# Side-chain swaps in a minibinder against a Bacteroidota AAA+ ATPase domain-containing protein

The starting design was a 76-residue helical minibinder, modeled with its first two helices lying against an AAA+ ATPase domain-containing protein from Bacteroidota.

Target sequence: MINAGKRFNRDWIFKNLDASFSDQESYAITGHNGAGKSTLLQCIAGSTLLSEGDIIFNIDGKTIANEEVFSHVSICAPYLEVIEEMTALEFFHYHQQFKSLQYHTTITDIIEKIGLSRHAHKQIRYFSSGMKQRIKLAQAFFSKTPVLLLDEPCTNLDQQGIALYKDLLNKESKNRIVIISSNDPTEIEGCTQLIQLGV

Starting binder: GRHEVPHLFWLITLVLMDIEPANHPERVRLRAEYVDLLARFLAGDDYGVLARALRDLLRRLRALRRRVQEEARRRQ

Folding the sequences together gives this model.
Amino acid sequence: MINAGKRFNRDWIFKNLDASFSDQESYAITGHNGAGKSTLLQCIAGSTLLSEGDIIFNIDGKTIANEEVFSHVSICAPYLEVIEEMTALEFFHYHQQFKSLQYHTTITDIIEKIGLSRHAHKQIRYFSSGMKQRIKLAQAFFSKTPVLLLDEPCTNLDQQGIALYKDLLNKESKNRIVIISSNDPTEIEGCTQLIQLGV
Amino acid sequence: GRHEVPHLFWLITLVLMDIEPANHPERVRLRAEYVDLLARFLAGDDYGVLARALRDLLRRLRALRRRVQEEARRRQ
């Protein structure tokens, strides 16, 4: 079982935020642009230090060391750096060096699932913004990690892409702590808990 | 530890997400260094050499992020 305790003490983006995240719930983070939604996810992911307080990761009753957090967290965000010089195949091969794939999933299966089989040997720099977003979804959902962070996950997606997101969320988020940063009802409609930042 | 190099690559990815604009000249140059180090990692280069280079790159990226954020605050 994975338990995440979080406490923030930052007057300026979010302050005195006490929250516990578990795999028994899914969480929507809402708030106006600039209210700190992406900053909150980056603090959880370990990129940005809290001004005060701590984030603790517990998996199966064991506290995770800071240098091991990366292997327990997956993130999809619009600004996520992808290596555009790589083909889709090369990108997933590179990505699995950092995070194991979900059981019973191959790179070829992933590329087919996201509808990019015809483009598998094409450099990502030539992908549309929607195709790039599908890459970002796939690397987050198909990584075998207990924490899944989704920042505006349907950015640049058409209706087929939104359907893909919902299918991935239904099938690949089981037994994970799921935190979705979004104001879009479509992106968060299945969430069980709501956290609003910035009044 | 055995997780240090993958951890450093991940931290660099997160810091890059946080630097605007994406075409900032220093960001472009530092991203190119990140891509080169990644290619060396995939080629099986020495773990200690990679770790030292990645720590230095992360330090420079964090310094850039601070400068960009301070410049943005001054415009308010």

On binder helix 1, P6, H7, F9 and W10 covered a patch around target F70 and F98, while L14 and M17 extended toward the target loops bearing S47 and L80. On helix 2, binder R27 and R31 met an acidic target loop at E81, and binder Y34, L38, F41 and L42 ran across target I83, Y94 and Q97.

All structures were computed, and the binding effects estimated from them have not been tested experimentally. Each mutant was built on, and compared with, the best design up to that point, called the template.

(1) Mutant M17K showed a predicted loss in affinity for the target. Binder M17, on helix 1, had rested against target loop residues Y79 and L80, and the lysine mutant could not be placed reliably. Lysine is similarly long and flexible, so its charge was the likely difficulty beside these aromatic and aliphatic side chains.

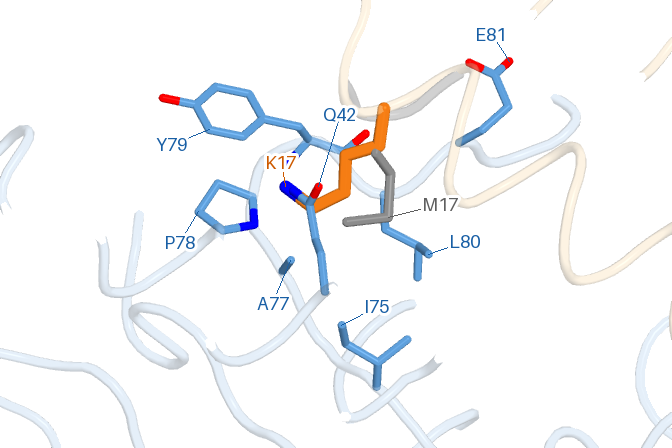
M17K laid onto the template's pose near target Y79 and L80, with the old side chain gray, the new one orange and target residues blue. Only one of the repeated predictions is pictured each time, with dashes for its possible hydrogen bonds; the text follows the consensus of the predictions, so the two can differ.

(2) In the R31N mutant, predicted binding was far weaker than in the template. Binder R31, on helix 2, had formed salt bridges with target E81 and E85 and a hydrogen bond to the backbone of target V82. No dependable pose emerged with asparagine, which is neutral and probably too short to span this acidic loop.

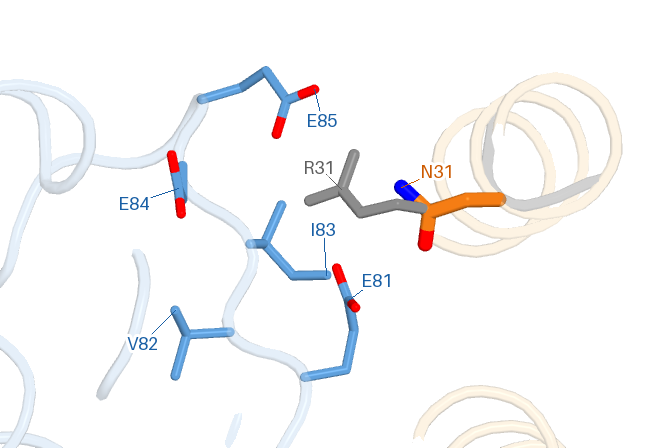
R31N laid onto the template's pose beside target E81, V82 and E85.

(3) L38K on the binder brought predicted binding down relative to the template. The helix 2 leucine had lain against target I83 and Y94, and the mutant's placement was uncertain. A charged group would plausibly be costly to bury between these residues.

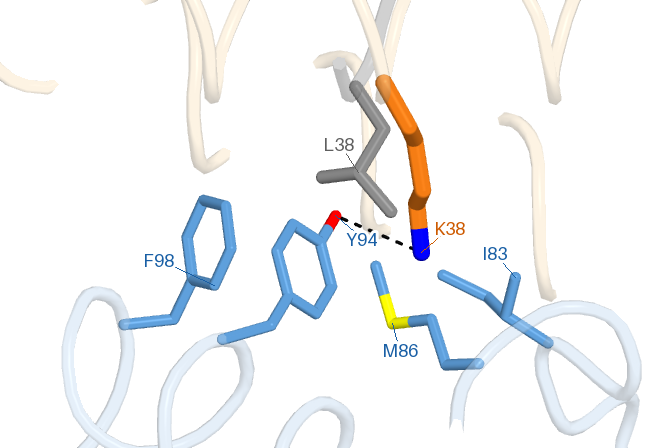
L38K with target I83, M86, Y94 and F98.

(4) When L14S was made, computed binding stayed about level, and the template was kept. Binder L14, on helix 1, had touched target A45 and S47. Serine reached only S47, and binder W10 lost its contact with target V73. That so small a residue could stand in suggested that leucine contributed little here.

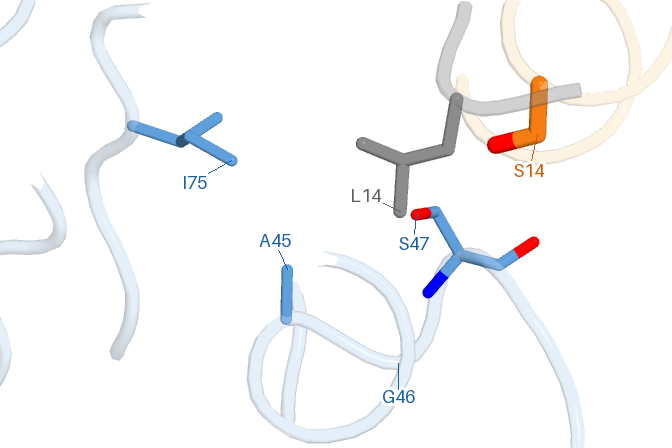
L14S beside target A45, G46, S47 and I75.

(5) Modeling suggested that, upon W10K, the binder lost affinity for the target. The helix 1 tryptophan had nestled among target A45, V69, F70 and V73, whereas the mutant had no well-defined pose. A slender, charged lysine presumably could not replace a broad ring in this nonpolar site.

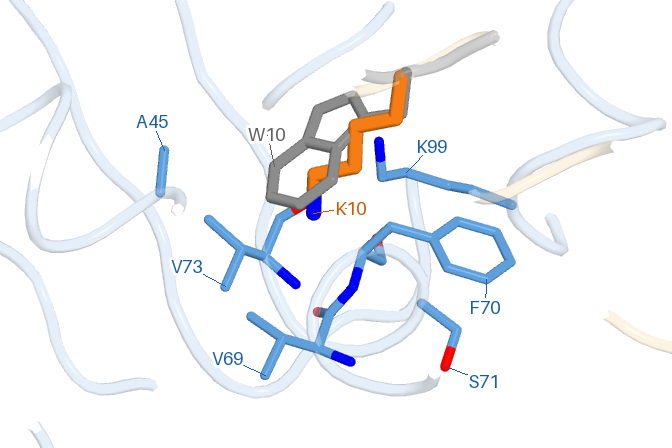
W10K laid onto the template's pose among target A45, V69, F70 and V73.

(6) The binder with R31G was predicted to underperform the template. Glycine removed the side chain that had engaged target E81, V82 and E85, and no reliable complex was obtained. Together with R31N, this pointed to a need for a long, positively charged residue opposite the acidic loop.

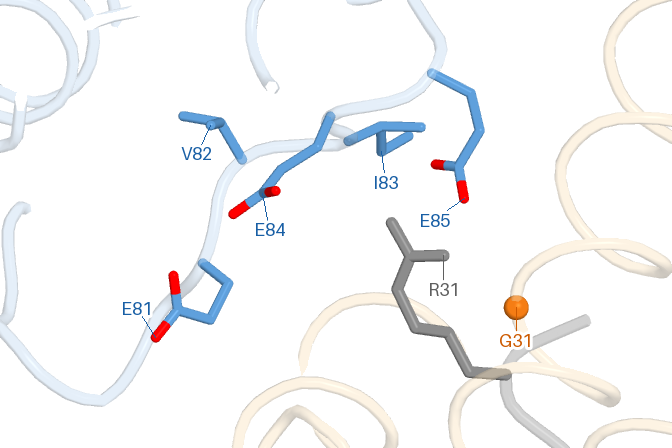
R31G facing the target loop from E81 to E85.

(7) Mutant H7V registered a loss in computed affinity. Binder H7, on helix 1, had leaned on target E67 and F70. The mutant could not be positioned with confidence, but valine may have lacked the reach and flat, polar ring that suit a site between an acid and an aromatic residue.

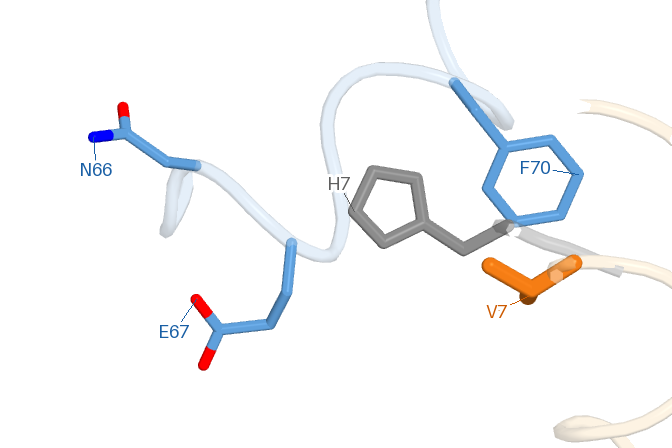
H7V near target N66, E67 and F70.

(8) In the R65H mutant, the modeled association was stronger than in the template, and the swap was carried forward. Binder R65, on helix 3, had only grazed target S47 and T48, and histidine made no persistent contact with the target. The contacts did not explain the gain.

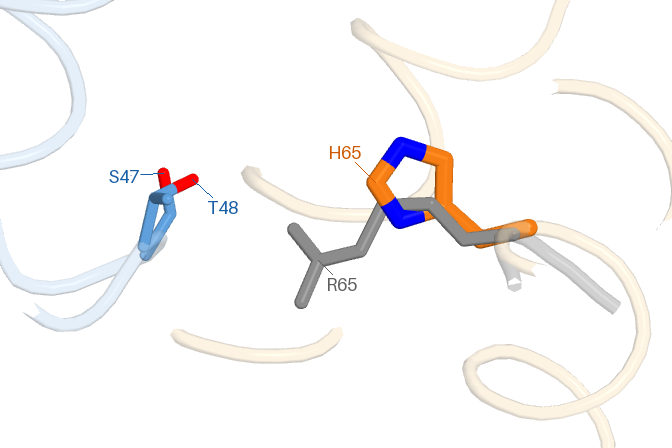
R65H with target S47 and T48.

(9) P6G on the binder left predicted binding roughly flat, and the swap was not adopted. Proline, on helix 1, had sat against target F70 and F98, which glycine scarcely reached. Binder R2 gained a hydrogen bond to the backbone of target Q97, and binder H3 and F41 picked up target F70 and Q97, respectively. Meanwhile, binder Y34 lost target I83 and binder L38 lost target F98, so the changes may have offset one another.

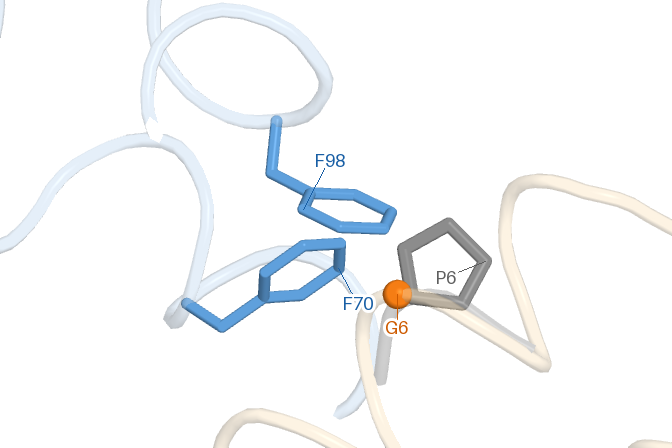
P6G beside target F70 and F98.

(10) When L38S was made, predicted binding went up, and this mutant became the template. Leucine had contacted target I83, Y94 and F98. Serine kept only Y94 but formed a hydrogen bond with it, while binder V35 settled against target I83 and binder F41 against target Q97. Set beside L38K, the result suggested that this site accepted a small, neutral polar group more readily than a long, charged one.

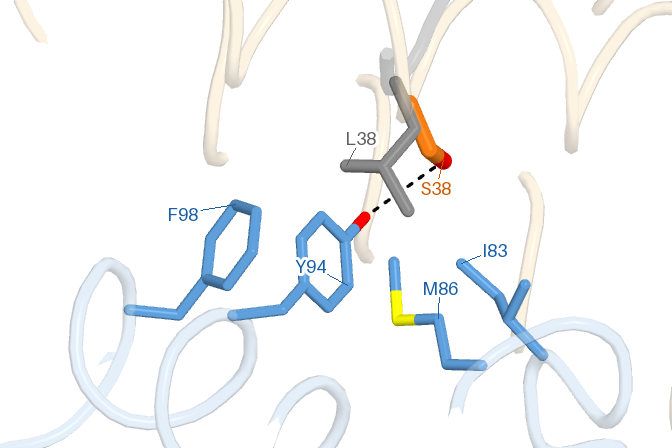
L38S among target I83, M86, Y94 and F98.

(11) Modeling indicated that, with L14F, the binder gained affinity, and the swap was retained. In the template, leucine touched only target A45, whereas phenylalanine reached target Q42, S47, I75 and L80. Binder L42 also met target H93, although binder R31 lost its hydrogen bond to the backbone of target V82. The ring apparently filled space that both leucine and serine had left open.

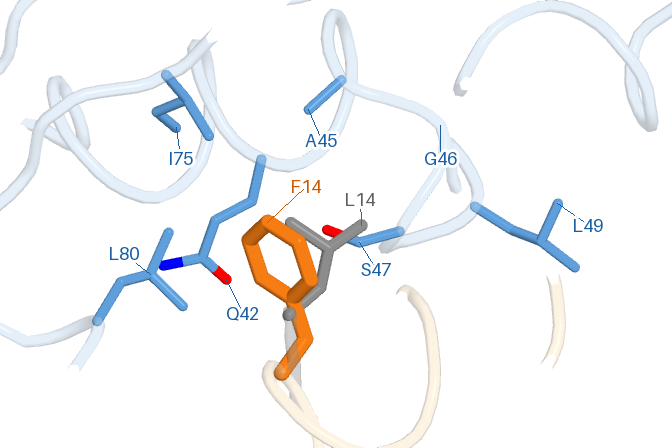
L14F with target Q42, A45, S47, I75 and L80.

(12) The binder with F14Y fell far short of the template in predicted affinity. Tyrosine kept target S47 but lost Q42, I75 and L80. Neighboring binder W10 also lost its packing against target A45 and V73 and its hydrogen bond to the A45 backbone. The added hydroxyl probably could not be accommodated where the phenylalanine ring had sat, displacing the ring and disturbing the tryptophan.

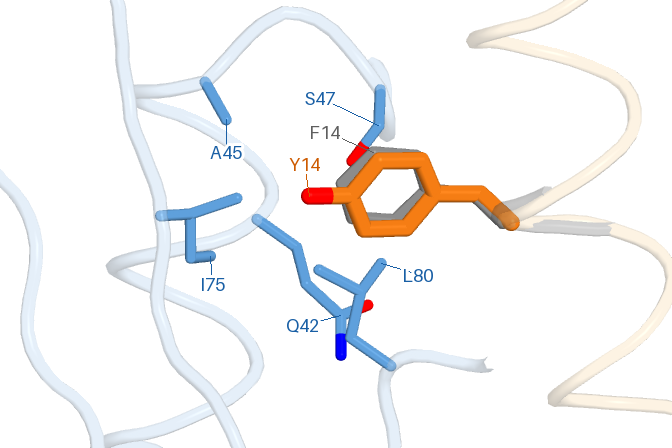
F14Y near target Q42, A45, S47, I75 and L80.

(13) Mutant F41A showed a predicted gain in affinity and became the template. Binder F41, on helix 2, had lain across target Y94, Q97 and F98. Alanine still touched Y94, and its backbone formed a hydrogen bond with Q97. Binder Y47, on helix 3, also gained a hydrogen bond to target Q97, and binder W10 reached target K99. Removing the ring may have let the binder sit more snugly against this target helix.

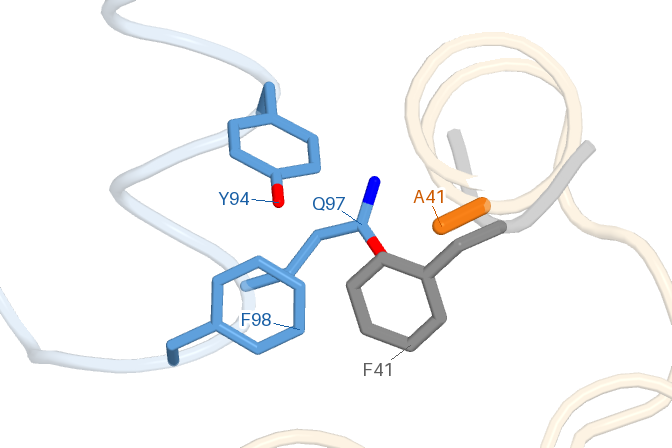
F41A opposite target Y94, Q97 and F98.

(14) In the W10L mutant, computed binding was much weaker than in the template. Binder W10 had contacted target A45, F70, V73, I75 and K99 and donated a hydrogen bond to the A45 backbone. The mutant gave no trustworthy pose. Since both leucine and lysine fared poorly, the site seemed to need the size and ring NH of tryptophan, beyond simple hydrophobicity.

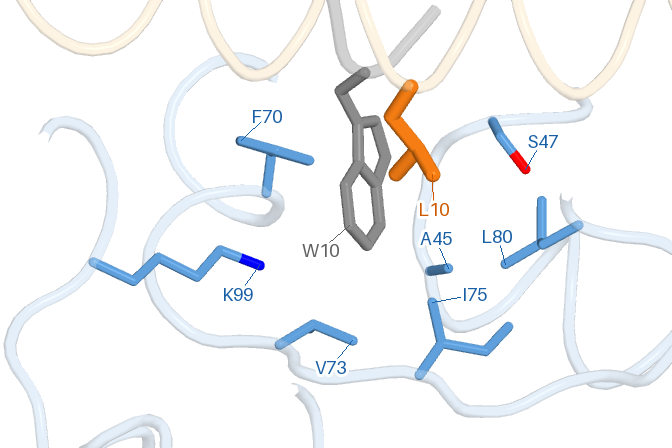
W10L among target A45, F70, V73, I75 and K99.

(15) V35N on the binder sent predicted binding sharply down. The helix 2 valine had rested on target I83 and E85, and the mutant's binding mode was unresolved. Asparagine is a poor partner for isoleucine and tends to disfavor helices, and either property could have contributed.

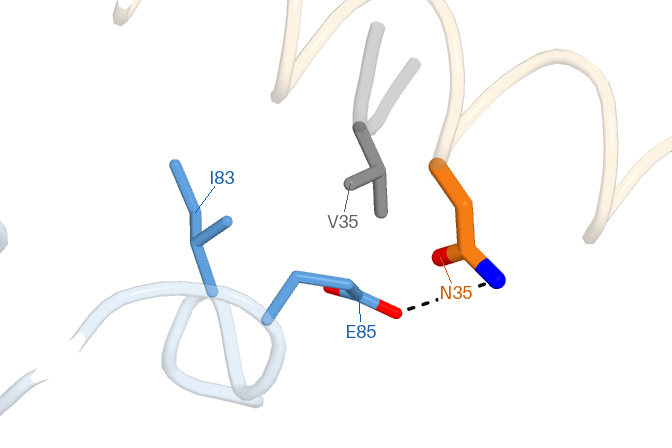
V35N beside target I83 and E85.

(16) When P6G was made again, on the current template, modeled binding rose, and the swap was kept. Glycine again only brushed target F70 and F98. This time binder R2 and V5 came against target F98, and binder H3 formed a hydrogen bond to the backbone of target E67. Binder V35 lost target I83, and binder S38 lost its hydrogen bond to target Y94. Glycine may have freed the start of helix 1 to adjust, a benefit seen only after L38S+L14F+F41A were in place. Which of those swaps mattered was not isolated.

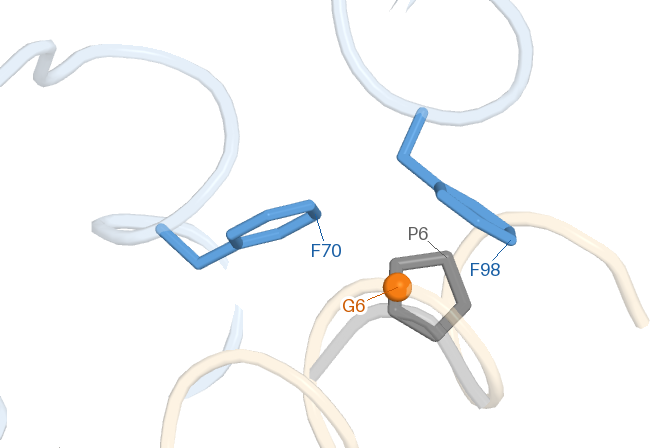
P6G with target F70 and F98.

(17) Modeling suggested that F9H cost the binder affinity, and the template stood. Like the helix 1 phenylalanine, histidine contacted target Y94 and F98, and it added a hydrogen bond to Y94. Binder T13 and V35 gained target L80 and I83, respectively, and binder R27 formed a salt bridge with target E81, while binder L42 lost target M86. These contacts did not account for the decline, though burying a more polar ring may have carried a penalty.

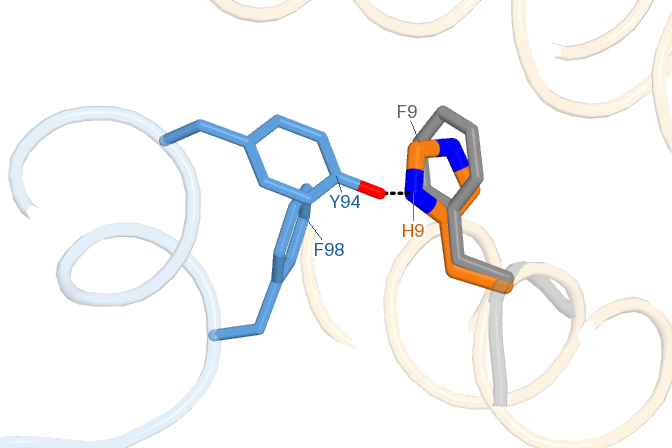
F9H next to target Y94 and F98.

The best design overall was mutant 16, carrying P6G+L14F+L38S+F41A+R65H. It was predicted to bind far better than the starting design, and its interface was modeled with confidence.

Final binder: GRHEVGHLFWLITFVLMDIEPANHPERVRLRAEYVDLSARALAGDDYGVLARALRDLLRRLRALHRRVQEEARRRQ

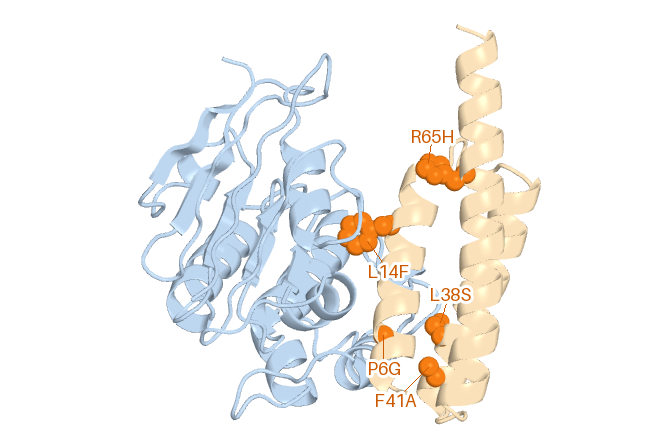
The whole final complex, with the target pale blue, the binder pale orange and side chains that differ from the start as orange spheres.

For this target, the predictions favored a largely nonpolar face on binder helix 1: W10 against target A45, F70 and V73, F14 reaching target I75 and L80, F9 on target Y94 and F98, and M17 on target Y79 and L80. Binder H7 was preferred to valine beside target E67 and F70. On binder helix 2, they favored the long, cationic R31 opposite target E81 and E85, valine at 35, and small, neutral residues at 38 and 41, facing target Y94 and Q97. Binder H65 helped for unclear reasons, and G6 helped only in the later background. The predictions argued against lysine at binder positions 10, 17 and 38, leucine at 10, more polar rings at 9 and 14, asparagine at 35, and short, uncharged residues at 31.